A tyrosine on a strand of the target, a type II toxin-antitoxin system HicB family antitoxin from Cytophagales, lay among the hydrophobic and acidic side chains of the site addressed by a 113-residue nanobody. All structures and changes in binding were computed from modelled interfaces, and none was measured.

Target sequence: MEKPRLYKIIITRDPDEGFYVAEIPTLSPCITYGETLSEALKMAKEAIEGVIESRLENGYPIPDDNEMLQQQQTQFETIITIDRNSADYHSIAV

Starting nanobody: DVQLQASGGGSVQAGGSLRLSCVASQNPYVLNLAGWYRQVPGSQRERVALIDFARPKSAGSVEGRFTISRDNAKNSIYLQMNNLKPEDSAVYYCRAIAGNGYWGQGTQVTVSS

A model of the two together, with the target as the first chain:
Amino acid sequence: MEKPRLYKIIITRDPDEGFYVAEIPTLSPCITYGETLSEALKMAKEAIEGVIESRLENGYPIPDDNEMLQQQQTQFETIITIDRNSADYHSIAV
Amino acid sequence: DVQLQASGGGSVQAGGSLRLSCVASQNPYVLNLAGWYRQVPGSQRERVALIDFARPKSAGSVEGRFTISRDNAKNSIYLQMNNLKPEDSAVYYCRAIAGNGYWGQGTQVTVSS
């Protein structure tokens, strides 16, 4: 029975550009960016799907983070900007 | 560790075209998130175009005149610059953003009227 493949995504804000870099270490190199956190996560999903497709086409193994993440509580790390209108952050979809 | 070699600059008359190349040494994957920047003396570097794994060919930049692309077989990214204008004159740099970030040495582009 096939299980969904889980992947840890590391989001880092680029200090020079201010955009969000998304890296997937288990599929290294699998990396993209978004101007917003939401865009970076969307692009990360597309990058993961592209790497998996390429590995399938070439007969390469497809590693995942299933064992690591099933042994641990799932966690999310994010960065938000707090300014004079801090209420804006509560409207961001998860 | 990683070295980026930018090339393809030169002098061209306004309306002309140039294609810049950037080759990464040693690590074929560093250009999976990368881009082109430009700088005139006395100004900050300006982003021209980015390319990543999910968007292997970005939309045009600089009024639709510049297009970034990647050739994985050559471990290279390119900047196709069309309809060049004198204000496009600058030193052009490639940057690999993955990991610690790496900059190329730069290549001079000079557009004369």
């Amino acid at each position: 029975m096939e299980k969904p493949r889980l992947y840890k995504i590391i989001i880092t804000r680029d200090p020079d550009e201010g955009f969000y870099v998304a890296e997937i270490p288990t599929l290294s190199p699998c990396i993209t960016y978004g101007e917003t956190l939401s865009e970076a996560l969307k692009m990360a999903k597309e990058a993961i799907e592209g790497v998996i497709e390429s590995r399938l086409e070439n007969g390469y193994p497809i590693p995942d983070d299933n064992e690591m993440l099933q042994q641990q509580q799932t966690q999310f790390e994010t960065i938000i900007t707090i300014d004079r209108n801090s209420a804006d952050y509560h409207s961001i979809a998860v | 560790d990683v070295q980026l070699q930018a090339s393809g600059g030169g002098s061209v008359q306004a309306g002309g075209s140039l294609r810049l190349s950037c080759v990464a040494s040693q690590n074929p994957y560093v250009l999976n998130l990368a881009g082109w920047y430009r700088q005139v003396p006395g100004s900050q570097r300006e982003r021209v175009a980015l390319i990543d794994f999910a968007r292997p060919k970005s939309a045009g930049s600089v009024e639709g005149r510049f297009t970034i692309s990647r050739d994985n077989a050559k471990n290279s990214i390119y900047l196709q610059m069309n309809n060049l204008k004198p204000e496009d004159s600058a030193v052009y740099y490639c940057r690999a953003i993955a990991g610690n970030g790496y900059w190329g040495q730069g290549t001079q582009v000079t557009v004369s009227s």

Numbering runs sequentially along each chain, without an antibody scheme. The tyrosine, target Y33, was contacted by binder L33 in CDR1 and by L50, D52 and R55 in CDR2. Each candidate was built on and compared with the baseline, the best design up to that point. All mutations were in the binder.

A54V enlarged a CDR2 alanine that rested against E46 and A47 in a target helix. Predicted binding grew stronger, and the variant became the baseline. The valine packed on target M43 and A47, and its extra methyl groups probably covered this nonpolar patch better. The gain came despite binder R95 losing its salt bridge to target D16.

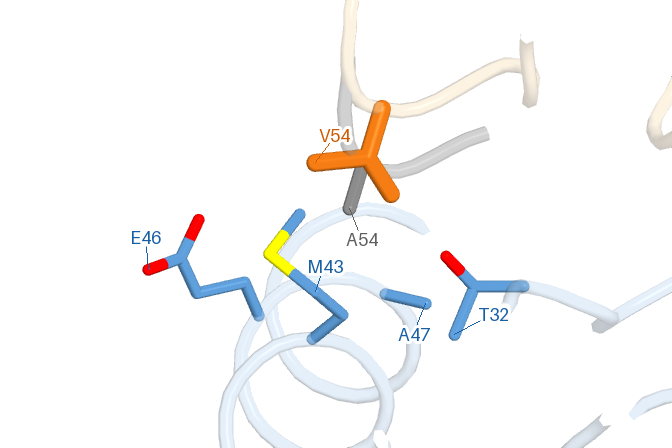
A54V beside target M43, E46 and A47, with the old side chain in gray, the new one in orange and target residues in blue. These views use one predicted model apiece and draw its polar contacts as dashes; the text follows the consensus of the predictions, so the two can differ.

A34G removed the methyl group of a CDR1 residue with no stable target contact. Modelled binding was about the same, and the baseline stood. The glycine made no lasting contact either, and a new hydrogen bond from binder D52 to the backbone of target Y33 brought no evident benefit.

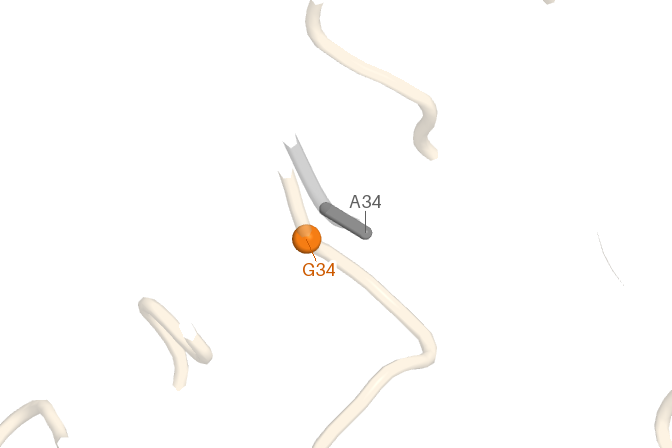
A34G, with no target residue near enough to be drawn.

L33R+F53M replaced a leucine lying on target V21, I31 and Y33 and a CDR2 phenylalanine lying on target C30, I31, A47 and V51. The variant behaved in the model as a severely compromised binder and was discarded. It could not be placed reliably on the target. Burying a charge on the hydrophobic strand surface was a plausible cause, although the mutations were not separated.

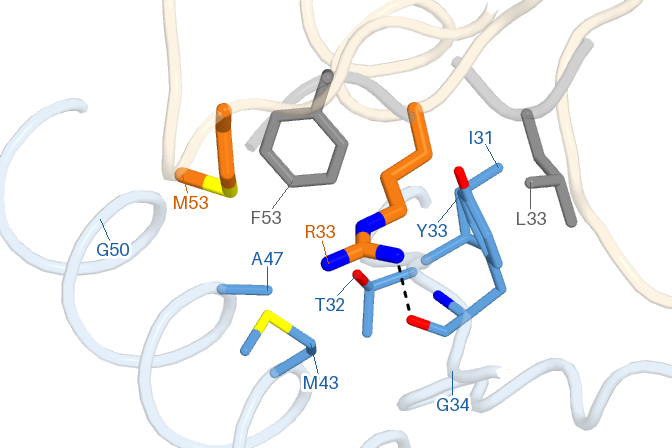
L33R+F53M near target I31, T32, Y33, M43 and A47.

R55N+A98W changed a CDR2 arginine that packed on target Y33 and M43, hydrogen-bonded to the Y33 backbone and paired with E39, along with a CDR3 alanine that grazed target I31. This pair was expected to make binding much weaker and was dropped. No dependable complex emerged. The short asparagine may have failed to replace the arginine's contacts, or the bulky tryptophan may have lacked room.

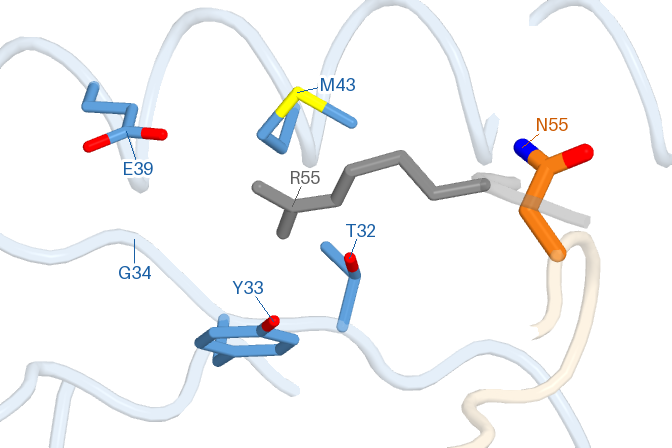
R55N near target Y33, E39 and M43.

G101T added a side chain at a CDR3 position without persistent target contact. Against the baseline, the predicted advantage went to the variant, which was carried forward. The threonine only brushed target D16. Elsewhere, binder F53 gained packing on target P29 and a main-chain hydrogen bond with I31, while binder D52 bonded to the target Y33 backbone. The benefit may therefore have been indirect, perhaps through a less flexible CDR3.

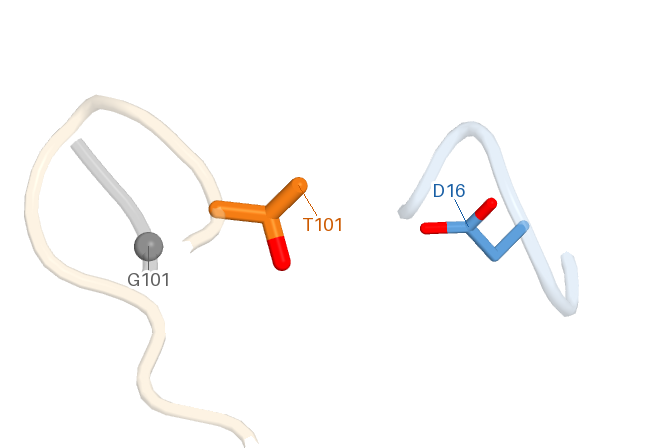
G101T beside target D16.

Y29L+D52E altered a CDR1 tyrosine resting on target P29 and an aspartate that packed on target T32 and Y33 and bonded to the Y33 backbone. Computed binding strength fell, and neither mutation was kept. The leucine had no stable contact, while the glutamate stayed on T32 and Y33 but bonded to T32 instead. Binder F53 lost its main-chain bond to target I31 and its packing on C30 and A47, suggesting that the longer acid may have displaced CDR2.

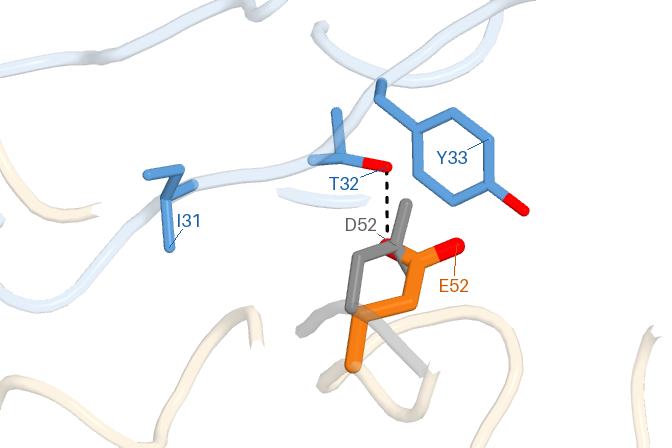
D52E near target I31, T32 and Y33.

N32I+D52L made the same aspartate hydrophobic, together with a CDR1 asparagine that packed on target P29. Binding afterwards was predicted to be far weaker, so the baseline remained. The model found no convincing arrangement of the two chains. Leucine resembles aspartate in shape but cannot hydrogen-bond through its side chain, which may have mattered beside the target strand; the isoleucine could also have contributed.

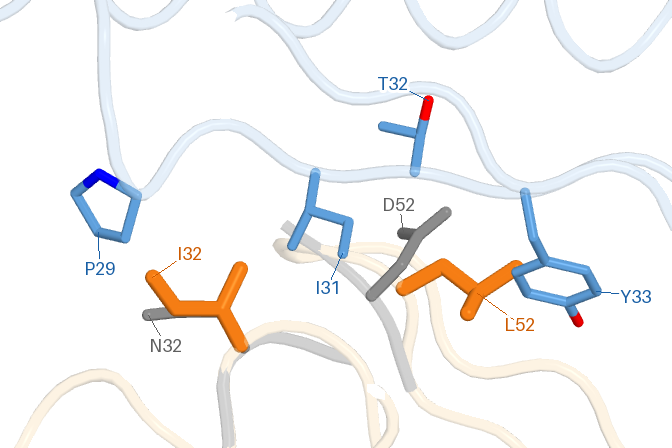
N32I+D52L laid onto the baseline pose, with target P29, I31, T32 and Y33.

L33I moved the branch point of the leucine lying on target V21, I31 and Y33. The variant was modelled as equivalent to the baseline and was not adopted. Isoleucine kept those partners and added target T32. Binder L50 and G99 gained backbone hydrogen bonds to target Y33 and E23, respectively, but binder F53 lost its hold on target P29, C30 and the I31 backbone. Gains and losses apparently cancelled.

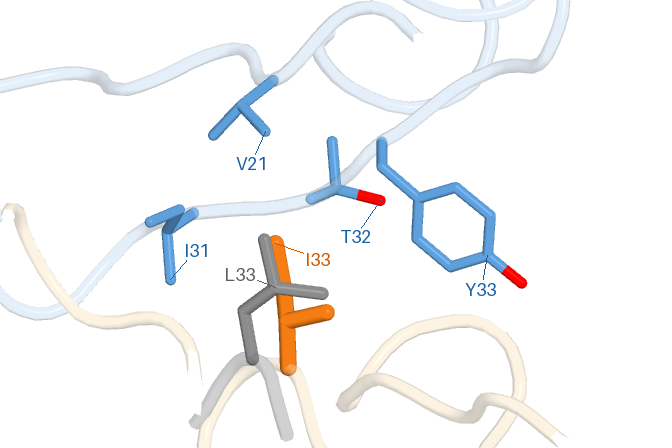
L33I against target V21, I31, T32 and Y33.

L50P+I97V changed a CDR2 leucine touching target F19 and Y33 and a CDR3 isoleucine touching F19. The calculations gave reason to expect much weaker binding, and the pair was rejected. The bound position was too uncertain to assign contacts. Both mutations reduced the hydrophobic cover available for target F19, and proline, which lacks a backbone NH, may also have distorted the binder's strand.

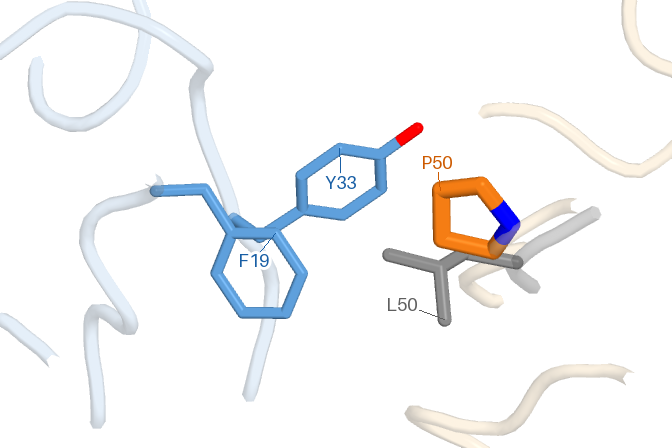
L50P near target F19 and Y33.

R95D reversed the charge of a CDR3 arginine that formed salt bridges with target D14 and D16. The modelled comparison favored the baseline by a wide margin. The aspartate held no steady contact, and binder Y37 in the framework lost its hydrogen bond and packing with target E17. This single mutation suggested that the target's acidic cluster rewarded a positive partner and repelled a negative one.

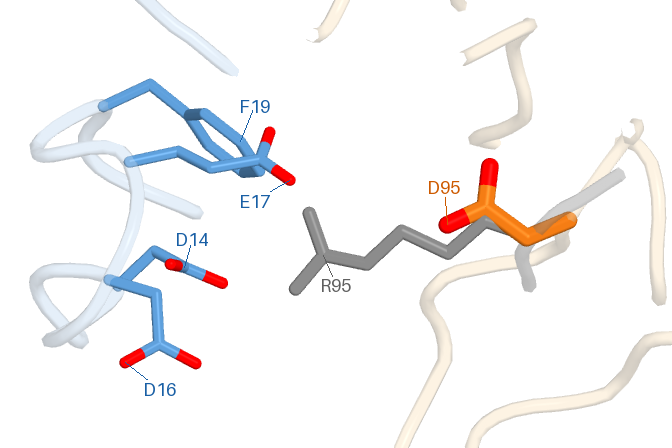
R95D near target D14, D16, E17 and F19.

F53T+A98N replaced the phenylalanine that packed on target P29, C30, A47 and V51 and shared a main-chain bond with I31, plus an alanine then without stable contact. Predicted binding strength rose, and both mutations entered the baseline. The threonine gave up P29 and V51 but kept the rest and added another hydrogen bond to the I31 backbone, while the asparagine just reached target E23. A compact, hydrogen-bonding residue may have suited the strand edge, though neither mutation was tested alone.

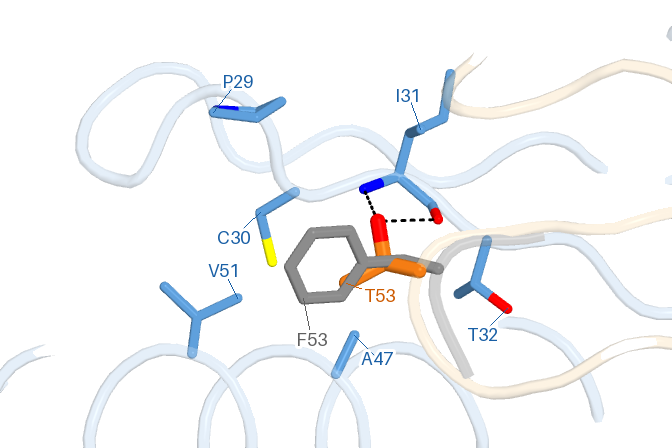
F53T among target P29, C30, I31, A47 and V51.

D52V+T101K altered the aspartate that hydrogen-bonded to target T32 and the Y33 backbone, and the threonine lightly touching target D16. Computed binding was far weaker, and the baseline was retained. No trustworthy pose was obtained. Lysine might have complemented D16, so the loss of polar bonding at binder position 52 seemed the likelier cause, as with D52L, but this remained unproven.

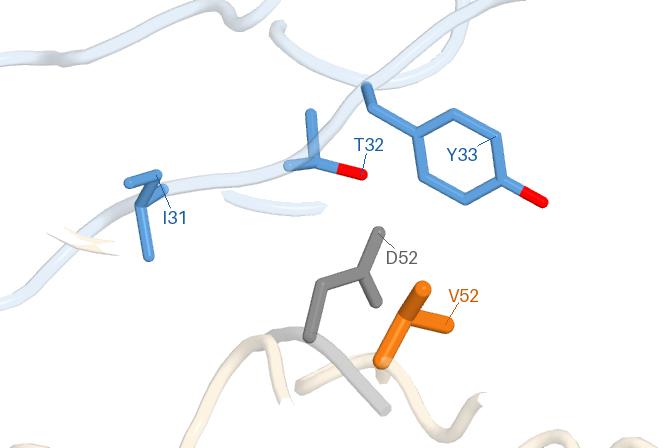
D52V near target I31, T32 and Y33.

L33I+L50M exchanged the leucine on target V21, I31 and Y33 and the leucine on target F19 and Y33. The variant was predicted to be a poorer binder and was set aside. Both new residues kept those partners, with isoleucine adding T32. Binder N32 left target P29, and binder R95 gained a salt bridge to target E17. L33I had been neutral on an earlier baseline, which cast suspicion on the flexible methionine, but the contacts offered no clear explanation.

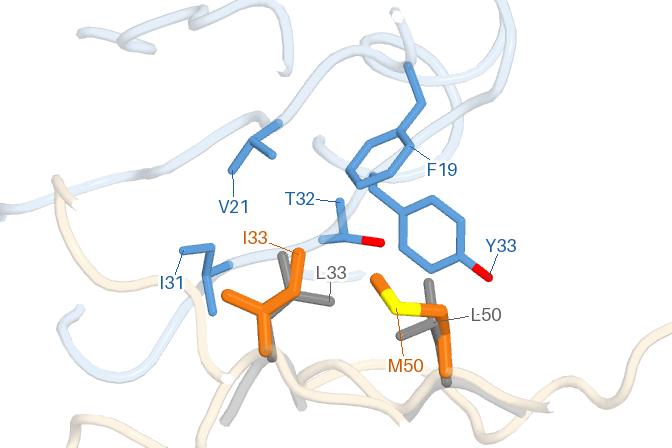
L33I+L50M against target F19, V21, I31, T32 and Y33.

N32A+K57R shortened the asparagine on target P29 and replaced a CDR2 lysine that only skimmed target Y33 and E39. The pair was expected to strengthen binding and was carried forward. The alanine lightly touched target P29 and I31. The arginine hydrogen-bonded to both the side chain and backbone of target Y33, packed on Y33 and M43, and formed a salt bridge with E39. Binder R55 now paired with target E46, and binder D52 lost its bond to the Y33 backbone. The guanidinium group's broad bonding capacity was a likely source of the gain, although N32A may have shared in it.

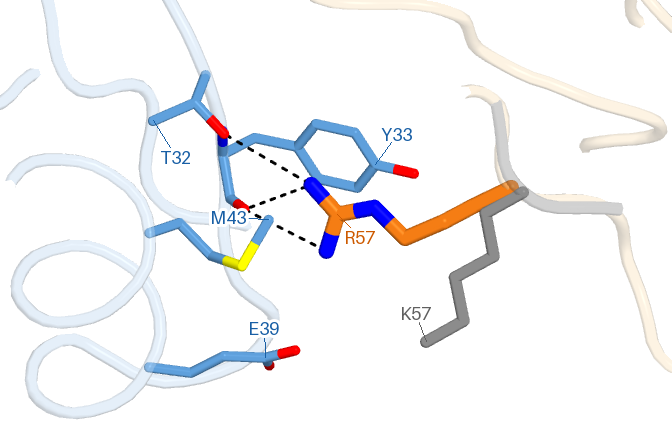
K57R beside target T32, Y33, E39 and M43.

Y29M+R55H replaced the tyrosine on target P29 and the arginine paired with target E46. The baseline held the predicted advantage and stayed. Methionine still packed on P29, but histidine made only glancing contact with target M43 and E46. Binder D52, T53 and V54 lost packing on target Y33, A47 and M43, respectively, so a looser CDR2 may have accounted for the decline.

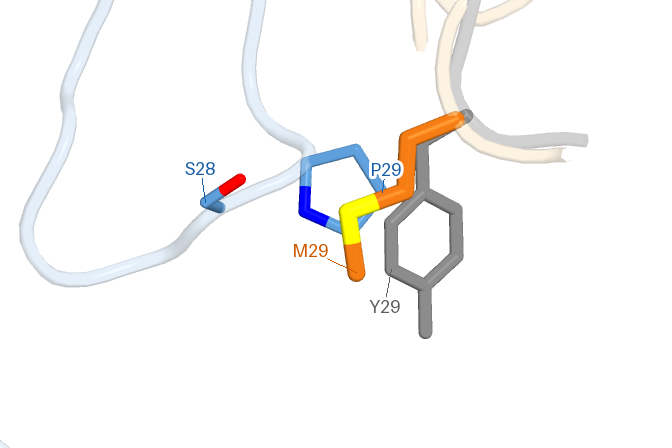
Y29M near target S28 and P29.

T53V+R55E removed the hydroxyl of the threonine that touched target C30 and A47 and bonded to the I31 backbone, and reversed the charge facing target E46. Modelled binding strength persisted roughly unchanged, and the variant was not taken up. Valine kept the main-chain bond and packed on target C30, I31 and A47, while glutamate packed on target M43. Neither the threonine's extra hydrogen bond nor the E46 salt bridge appeared essential, although the new packing may have offset their loss.

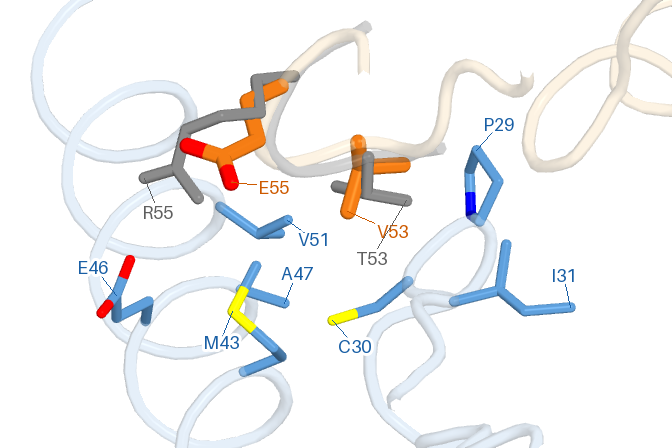
T53V+R55E near target C30, I31, M43, E46 and A47.

R95Y put an aromatic ring in place of the arginine bridging target D14 and D16. Binding was predicted to be weaker, and the arginine was kept. The tyrosine packed on target F19 and binder I97 reached target V21, but the salt bridges disappeared. Target E17 also lost its hydrogen bond with binder Y37 and its salt bridge with framework R47. Added hydrophobic contact apparently could not replace this polar network.

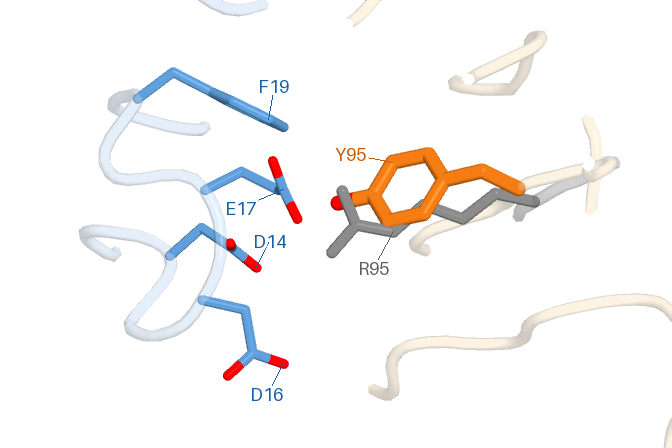
R95Y near target D14, D16, E17 and F19.

T53L+R55Y placed larger nonpolar groups at the threonine contacting target C30, I31 and A47 and the arginine paired with target E46. The variant behaved computationally as a weaker binder and was not retained. Leucine touched only target C30, with no hydrogen bond to I31, and tyrosine packed on target M43. T53V+R55E had also given up the salt bridge without penalty, so the loss of the main-chain bond and A47 packing was the more probable cause.

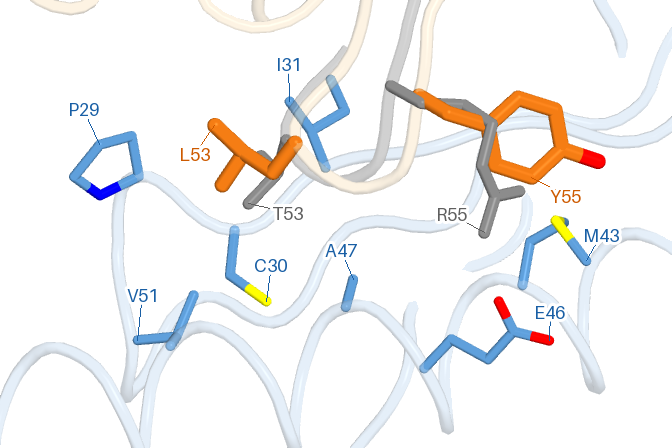
T53L+R55Y near target C30, I31, M43, E46 and A47.

The best design overall carried N32A+F53T+A54V+K57R+A98N+G101T. It had a confidently modelled interface and was predicted to bind far better than the starting nanobody.

Final nanobody: DVQLQASGGGSVQAGGSLRLSCVASQNPYVLALAGWYRQVPGSQRERVALIDTVRPRSAGSVEGRFTISRDNAKNSIYLQMNNLKPEDSAVYYCRAINGNTYWGQGTQVTVSS

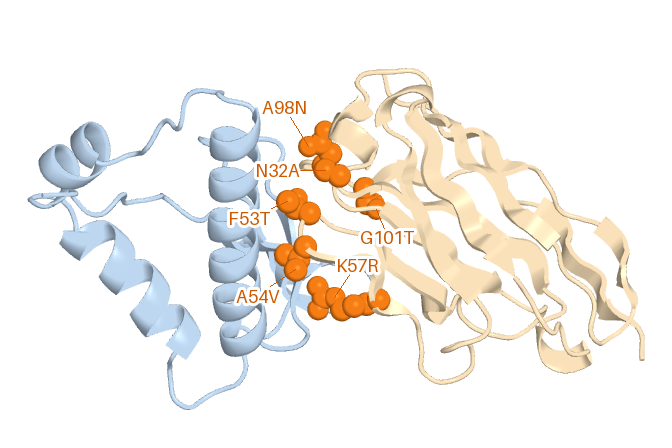
The final complex, with the target in pale blue, the binder in pale orange and side chains differing from the start as orange spheres.

The predictions favored branched aliphatic residues over the target's F19, V21, I31 and Y33, supplied by binder L33, L50 and I97, with isoleucine tolerated at 33. Along target C30 to Y33, they favored aspartate at binder position 52 and a compact threonine or valine at 53 that preserved the main-chain bond to I31. Valine at binder position 54 suited the helix at target M43 and A47, and threonine was preferred to glycine at binder position 101 despite little direct contact.

For the target's acidic residues, the predictions favored arginine at binder position 95, facing D14 and D16, and at 57, facing E39 and Y33, with framework Y37 and R47 holding E17. Binder position 55 appeared less dependent on charge. The clearest change to avoid was loss of the positive charge at 95. On evidence from paired mutations, the predictions also disfavored a charge at 33, proline or methionine at 50, a longer or nonpolar residue at 52, leucine at 53 and replacement of the tyrosine at 29.